# Designing an antibody Fv against UPF0235 protein G4O13_00445

The target is UPF0235 protein G4O13_00445 from Chloroflexota.

Target sequence: MSQKKATIQVHVQPGARSNELSWLEDGILRVKVTAPPRKGRANQALVALMAEVLGVPKSAVQIIRGTTGRRKLLAIQGLDSGELKKRLSVVEAGK

Starting Fv, numbered sequentially along each chain: VH: QVQLKQSGPGLVQPSQSLSITCTVSGFSLTSYVDHWVRQSPGKGLEWLGVIWSSGAISYNTPFTSRLSINKDNSKSQVFFKMNSLQSNDTAIYYCARQDSYSPGVFDYWGQGTLVTVSA VL: DILLTQSPVILSVSPGERVSFSCRASQSIDNDLHWYQQRTNGSPRLLIKYASTLESGIPSRFSGSGSGTDFTLSINSVESEDIADYYCQQTDSGPLTFGAGTKLELK

Folding the sequences together gives this model.
């Protein structure tokens, strides 16, 4: 089992027209998901999308804080913070 | 063998829209990430945006208001649309495949689509 | 945005000579620097990823070195098929950016 772990703060916007990633100003990742704003569905979509973007299994992505709110803290197993940053380098700043 | 074949118009009137279809073969859009890059005399190579295998997108900031990238996995096609073209949008537009383990590194490119915006 | 400055703009060499291409980043990008070749009327072709890792199918006369801000692409014995433009690209932080290129020509 890898000892590497990273965390990232996200802001989830459910019910969007498309799945979309962008950076908010203070290093918070905005994640738009098309899934409805019911917390079980939006959370599942968030985990799946983050796993894909980061190139890790879904089981490596856990919501550790904020399961009921739009602001969430995710834990990512198998990556350190440097690796996490680099795998998100293609994500551009939003407005 | 991996191929990305591009289509779309060569000549576009000012303020009109550009549409390019990138048809891929030799790999699945459900397994690979696709990017768009353009090349112009004024700004050289410019990254425009990405569509992940799930269909999630992220666009380069100057283009967010006028760029739309979509795909159809069953047709092996990625669709690039950009609105409100002006003369400085004259460029060669490329679709490119992201290397499997290298975010933002492009291992295969389409042949390019020359887009000229007339006066 | 991270600026990549390539120098010189044009390299003129004789066949068989060693040539080096310079790419300088405006801030440290670790080893997240990649090199592409583009022949006349062609699409970019990936040569080297992560400063020094040669892409499969690329001739061994190509090599890359550097980290941080200063990076070098080298061809140890130039062949006529190497006539092209060469671009560096960074993936350390968004937006992804490219250098303006260096043109290689034969004397």
């Amino acid at each position: 089992m890898s000892q590497k772990k990273a965390t990232i703060q996200v802001h989830v916007q459910p019910g969007a027209r498309s799945n979309e990633l962008s950076w908010l100003e203070d290093g918070i990742l905005r994640v738009k998901v098309t899934a409805p704003p019911r917390k079980g569905r939006a959370n599942q979509a968030l985990v799946a999308l983050m796993a894909e973007v980061l190139g890790v299994p879904k089981s490596a992505v856990q919501i550790i804080r904020g399961t009921t709110g739009r602001r969430k803290l995710l834990a990512i197993q198998g990556l350190d913070s440097g690796e996490l940053k680099k795998r998100l380098s293609v994500v551009e700043a939003g407005k | 063998q991996v191929q990305l074949k591009q289509s779309g118009p060569g000549l576009v009137q000012p303020s009109q829209s550009l549409s390019i279809t990138c048809t891929v073969s030799g790999f699945s859009l459900t397994s690979y990430v696709d990017h768009w890059v353009r090349q112009s005399p004024g700004k050289g190579l410019e990254w425009l945006g990405v569509i992940w295998s799930s269909g999630a997108i992220s666009y380069n900031t100057p283009f967010t208001s006028r760029l739309s990238i979509n795909k159809d996995n069953s047709k092996s096609q990625v669709f690039f649309k950009m609105n409100s073209l002006q003369s400085n949008d004259t460029a060669i537009y490329y679709c490119a495949r992201q290397d499997s383990y290298s975010p933002g590194v492009f291992d295969y490119w389409g042949q390019g689509t020359l887009v000229t915006v007339s006066a | 945005d991270i600026l990549l400055t390539q120098s010189p703009v044009i390299l003129s060499v004789s066949p068989g000579e060693r040539v080096s291409f310079s790419c300088r980043a405006s801030q440290s990008i670790d080893n997240d620097l990649h090199w592409y070749q583009q022949r006349t009327n062609g699409s970019p072709r990936l040569l080297i990823k992560y400063a020094s890792t040669l892409e499969s199918g690329i001739p061994s006369r190509f090599s890359g070195s550097g980290s941080g801000t200063d990076f070098t692409l080298s061809i140890n014995s130039v062949e006529s098929e190497d006539i092209a433009d060469y671009y560096c690209q960074q993936t350390d932080s968004g937006p992804l950016t490219f250098g303006a290129g260096t043109k290689l020509e034969l004397k």

All structures and binding effects here are model predictions, and experiments might show otherwise.

## CDR-H2 and CDR-L3

The first candidate changes VH Trp52 to Leu and VH Ile57 to Arg. Trp52 rests against target Leu21, Val53, Val90 and Val91, while Ile57 touches target Glu20 and forms backbone hydrogen bonds with Asn19 and Leu21. The pair is predicted to weaken binding. Leu52 reaches only Val53, and Arg57 keeps the backbone bonds but loses Glu20. Reduced packing is a likely cause, though either change could be responsible.

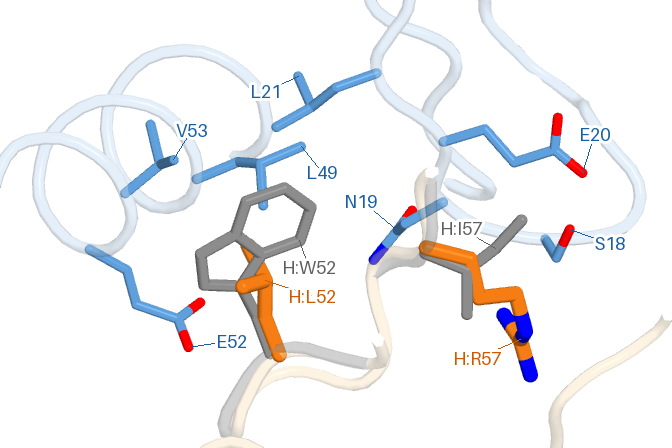
VH Trp52 to Leu and Ile57 to Arg near target Glu20, Leu21 and Val53, with old side chains gray, new ones orange and target residues blue. Each close-up shows one of several predicted models, with close polar atoms joined by dashes; the description keeps to bonds found in a majority of the models.

The starting Fv remains the working design. The next candidate changes VH Ile57, beside the target's Glu20 strand, to Val, and VL Leu96, which contacts target Val90, to Asp. It is far inferior by the score. The model cannot place the Fv reliably, so no new contacts can be described. Burying a carboxylate against valine would be costly, but that explanation is untested.

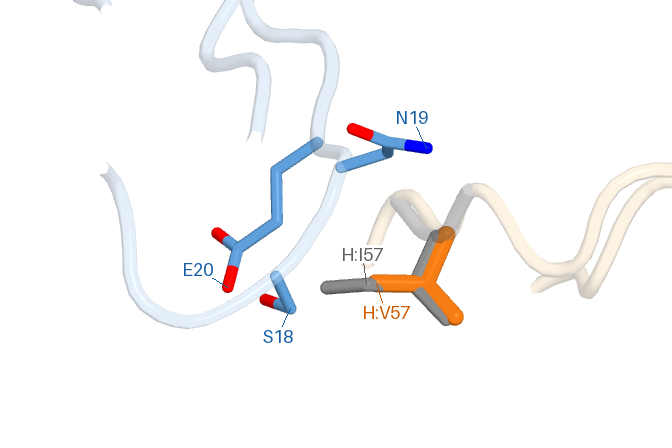
VH Ile57 to Val, with target Ser18, Asn19 and Glu20.

VL Ser93, which only grazes target Ser89, becomes Asn. The change is predicted to be neutral and is not kept. Asn93 brushes target Lys85 and Ser89, and a hydrogen bond from VH Thr61 to target Glu92 disappears. Either small polar residue seems to suit this peripheral position.

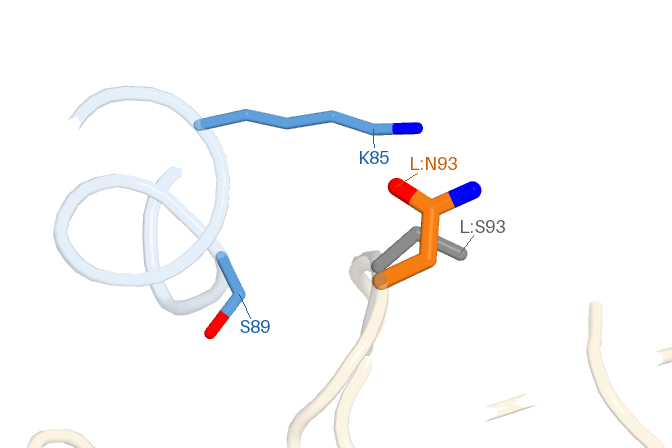
VL Ser93 to Asn, with target Lys85 and Ser89.

Next, VH Tyr101 to Asp is combined with VL Asp92 to Asn. Tyr101, in CDR-H3, has no persistent target contact, whereas Asp92 forms a salt bridge with target Lys85. This candidate is superior by the score and becomes the working design. Asp101 also makes no lasting contact, and Asn92 merely skims target Lys86 and Ser89. VL Leu96 gains contact with Ser89 as VL Gly94 loses its backbone bond there. These contacts do not explain the gain, and neither change can be credited alone.

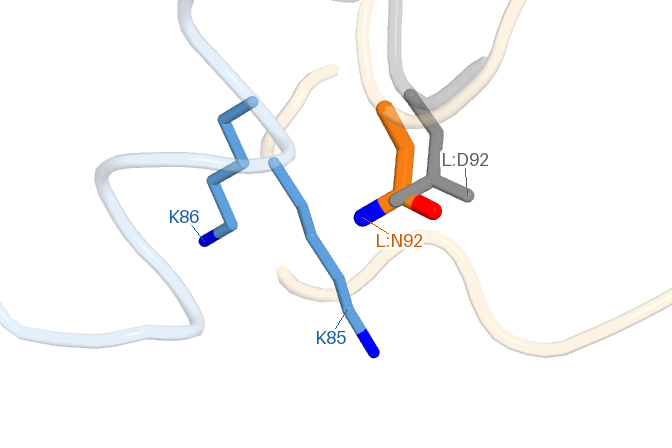
VL Asp92 to Asn, with target Lys85 and Lys86.

## CDR-H3 and CDR-L1

VH Gly104, in marginal contact with target Val90, is changed to Tyr. The result is computed to be unfavorable, so Gly stays. Tyr104 lies against target Arg87 and Val90 and hydrogen bonds to the Arg87 backbone, and VH Ser58 gains a bond to the Val90 backbone. However, VH His35, Trp47 and Trp52 lose contact with target Val90, Glu92 and Val91, respectively. Accommodating the ring may cost more than its contacts return in this setting.

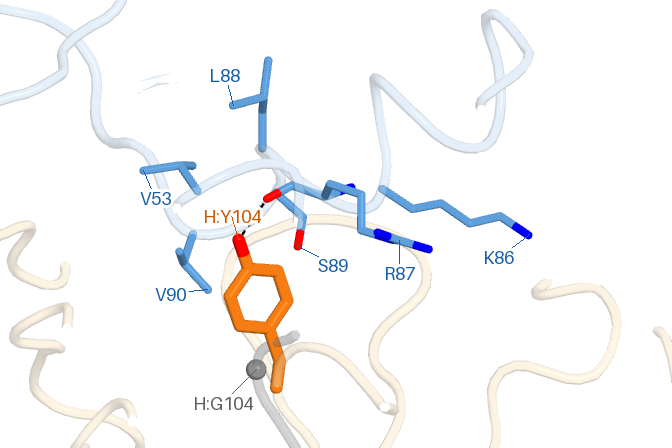
VH Gly104 to Tyr, with target Arg87, Val90 and their neighbors.

In CDR-L1, VL Asp30 forms a salt bridge with target Lys86. Changing Asp30 to Glu is predicted to leave binding about the same, and the working design retains Asp. Glu30 makes the same bridge, probably because the flexible lysine can meet a carboxylate at either length.

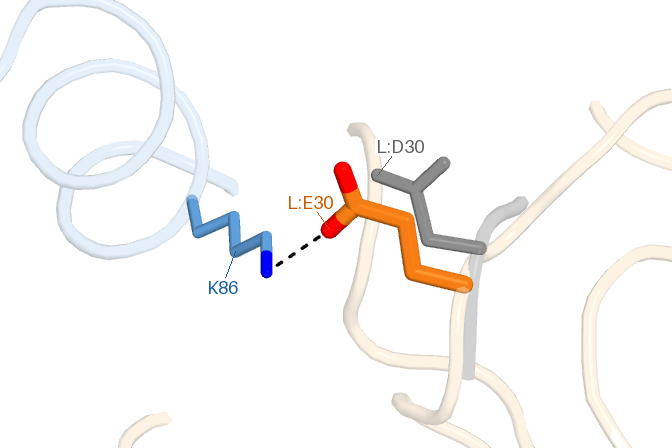
VL Asp30 to Glu, with target Lys86.

## CDR-H2 beside target Asn19 and Glu52

The next candidate changes VH Ser53 to Asp and VH Gly55 to Phe. Ser53 hydrogen bonds through its backbone to target Glu52, and Gly55 lies just within reach of target Asn19. Together they are predicted to be strongly deleterious and are discarded. Asp53 keeps the backbone bond but brings a negative charge close to Glu52, while Phe55 adds almost no contact. Repulsion is a plausible cause, as is loop strain from replacing glycine.

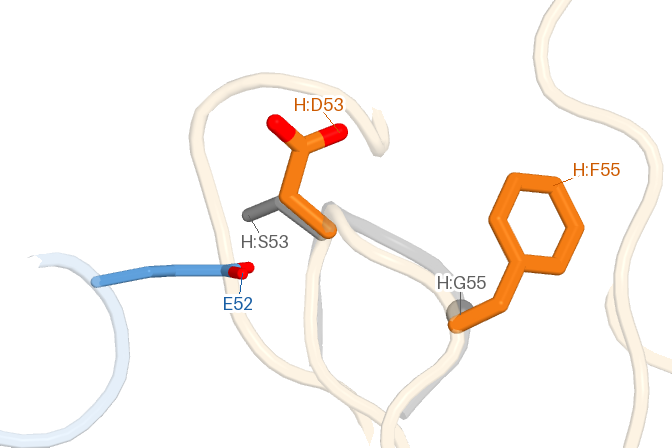
VH Ser53 to Asp and Gly55 to Phe, with target Glu52.

VH Ala56, which touches target Asn19 and Leu49, becomes Trp. By the score this candidate is inferior, and Ala remains. The indole spreads across target Asn19, Glu20, Leu21, Val31, Lys32, Val33 and Leu49. Broad contact need not mean a good fit, and the ring may be too bulky to settle comfortably.

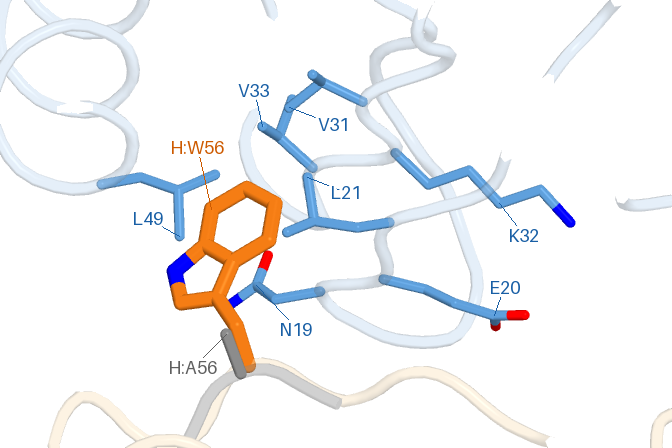
VH Ala56 to Trp, with target Asn19 to Leu21, Val31 to Val33 and Leu49.

VH Trp52, now contacting target Leu21, Glu52, Val53, Val90 and Val91, is changed to Arg. This is predicted to weaken binding and is not adopted. Arg52 hydrogen bonds to the Val90 backbone but packs only against Val53, and VH Pro103 loses contact with target Arg87. Like Leu before it, Arg covers less of this largely nonpolar patch, which suggests that the broad ring matters.

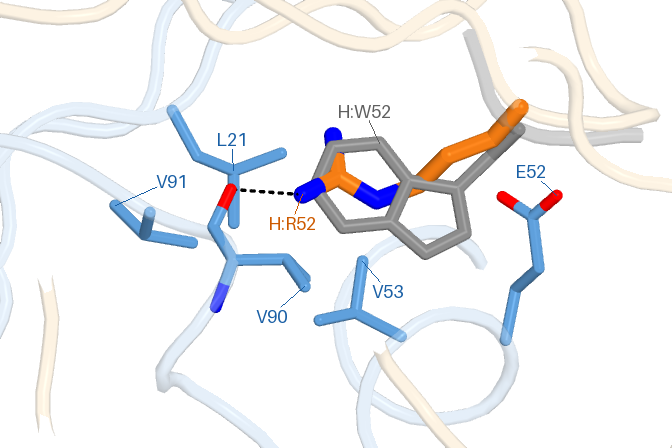
VH Trp52 to Arg, with target Leu21, Glu52, Val53, Val90 and Val91.

VH Ser53, with its backbone bond to target Glu52, is next changed to Pro. The change is computed to be favorable and enters the working design. Proline has no amide hydrogen to donate, and it packs against Glu52 instead, while VH Trp52 loses contact with target Val91. The ring may steady the loop without introducing the charge that Asp did.

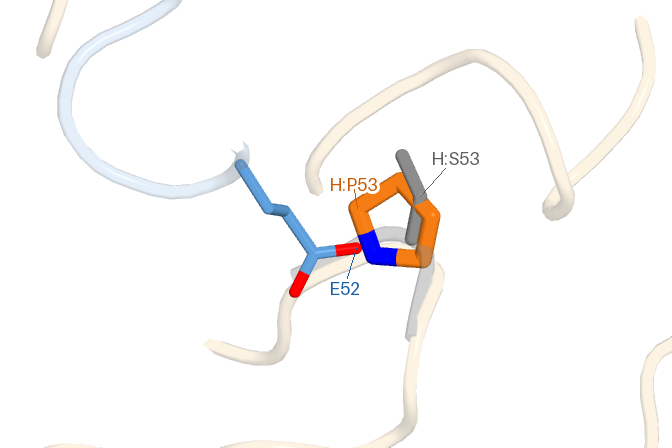
VH Ser53 to Pro, with target Glu52.

In this working design VH Ala56 touches only target Asn19. Changing Ala56 to Ser is predicted to be deleterious, so Ala is retained. Ser56 hydrogen bonds to Asn19 and contacts both Asn19 and target Leu49. The new bond may not repay the cost of stripping water from a hydroxyl beside leucine.

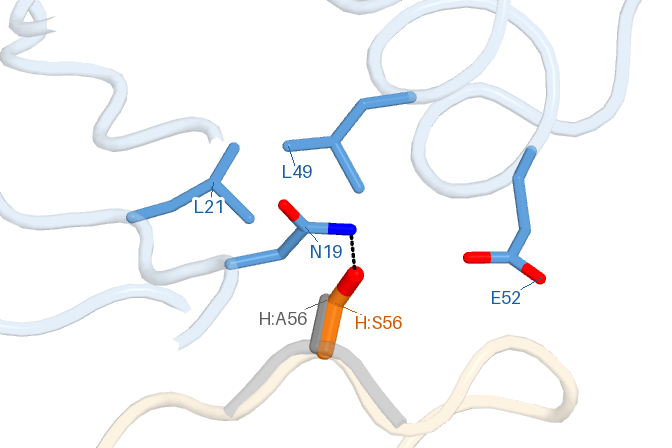
VH Ala56 to Ser, with target Asn19, Leu21, Leu49 and Glu52.

## The loops around target Leu21 and Val90

Another candidate combines VH Ala56 to Leu with VH Gly104 to Tyr, replacing small residues that touch target Asn19 and, faintly, Val90. It is predicted to strengthen binding, and both changes are carried forward. Leu56 nestles against target Asn19, Glu20, Leu21 and Leu49, and Tyr104 again packs against Arg87 and Val90 and bonds to the Arg87 backbone.

The Fv also shifts on the target. VH Ser58, VH Tyr59 and VL Gly94 gain hydrogen bonds to target Val90, Glu92 and Ser89, respectively, while VH His35, Trp47 and Trp52 each give up a contact. Tyr104 alone was unfavorable before Pro53 was present, so its value may depend on context. Leu56 plausibly fits better than Ala or Trp, but it is never tested separately.

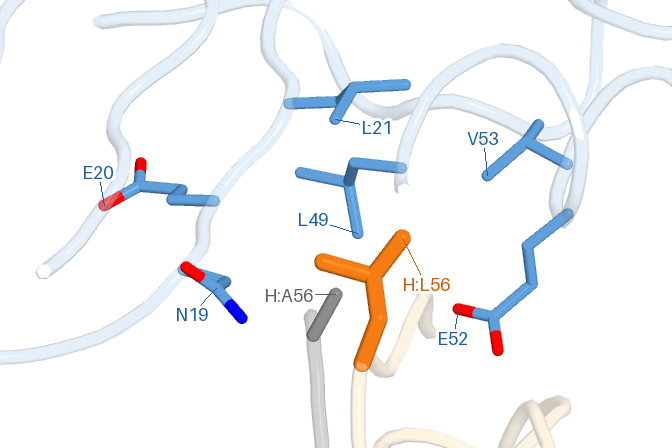
VH Ala56 to Leu, with target Asn19, Glu20, Leu21 and Leu49.

Next come VH Tyr104 to Leu and VL Leu96 to Phe. Both old residues contact target Val90, and Tyr104 also engages Arg87. The combination is computed to be highly unfavorable and is set aside. Leu104 keeps only Val90, Phe96 touches target Ser89 and Val90, and VL Gly94 loses its bond to Ser89. The loss of the Arg87 contacts, crowding by Phe96, or both could be responsible.

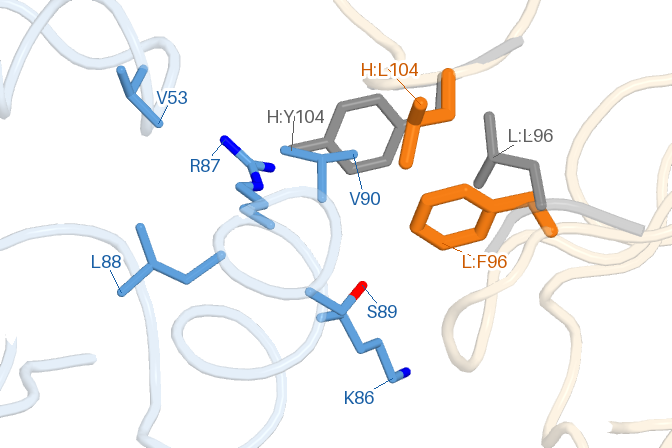
VH Tyr104 to Leu and VL Leu96 to Phe, with target Arg87, Ser89 and Val90.

VH Leu56, seated against target Asn19, Glu20, Leu21 and Leu49, becomes Trp. Binding is predicted to weaken sharply, and Leu stays. Trp56 keeps the first three contacts but trades Leu49 for target Val53 and Val91. VH Trp52 loses Val90, and VL Gly94 loses its Ser89 bond. Again the indole appears too large, here disturbing contacts well beyond its own site.

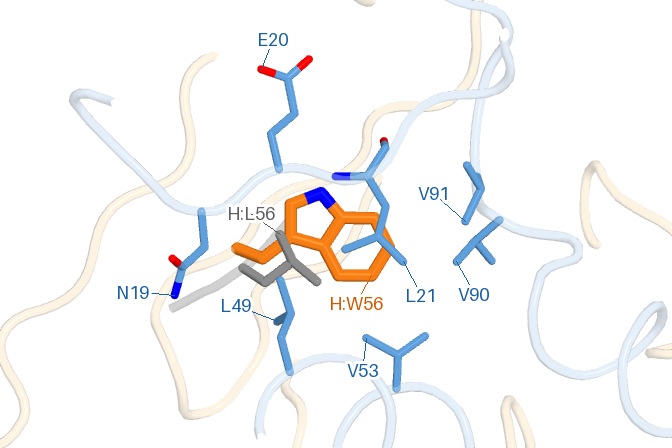
VH Leu56 to Trp, with target Asn19 to Leu21, Leu49, Val53 and Val91.

In CDR-L3, VL Gly94 is changed to Ser and VL Leu96 to Ile. Gly94 hydrogen bonds through its backbone to target Ser89, and Leu96 rests on Val90. This candidate is far inferior by the score and is not kept. No dependable binding arrangement emerges, leaving the cause uncertain. The loop may need glycine's backbone freedom, leucine's shape, or both.

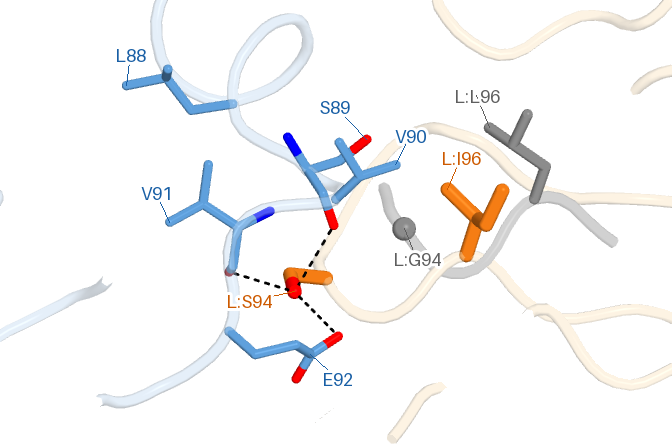
VL Gly94 to Ser and Leu96 to Ile, with target Leu88 to Glu92.

## The interface as a whole

The best design carries VH Pro53, Leu56, Asp101 and Tyr104, together with VL Asn92. It is far superior to the starting Fv by the score, and its interface is modelled with confidence.

Final sequence: VH: QVQLKQSGPGLVQPSQSLSITCTVSGFSLTSYVDHWVRQSPGKGLEWLGVIWPSGLISYNTPFTSRLSINKDNSKSQVFFKMNSLQSNDTAIYYCARQDSDSPYVFDYWGQGTLVTVSA VL: DILLTQSPVILSVSPGERVSFSCRASQSIDNDLHWYQQRTNGSPRLLIKYASTLESGIPSRFSGSGSGTDFTLSINSVESEDIADYYCQQTNSGPLTFGAGTKLELK

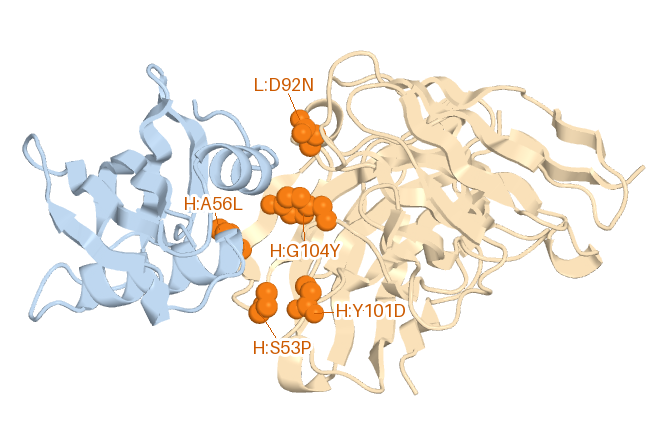
The final complex, with the target pale blue, the Fv pale orange and side chains that differ from the start as orange spheres.

The predictions favor nonpolar packing around target Val90, supplied by VH Trp47, Trp52 and Tyr104 and VL Leu96. VH position 52 prefers a broad aromatic ring that also covers target Val53. At VH 56, a medium aliphatic side chain suits target Leu21 and Leu49, at least alongside Tyr104, which joins VH Pro103 against target Arg87.

Polar contacts surround this core. Target Glu52 is best met by uncharged residues, with VH Pro53 packing and Ser54 hydrogen bonding. Target Lys86 pairs with acids at VL 30 and 32, and either Asp or Glu serves at 30. VH Ser58, VH Tyr59 and VL Gly94 add hydrogen bonds along target Ser89 to Glu92.

The predictions argue against Arg at VH 52 and against Trp or Ser at VH 56. They also suggest caution with an acid beside target Glu52 and with replacing VL Leu96, although those changes appear only in pairs. Extra contacts or hydrogen bonds are not enough in themselves: the modelled interface favors side chains that fit together with their neighbors.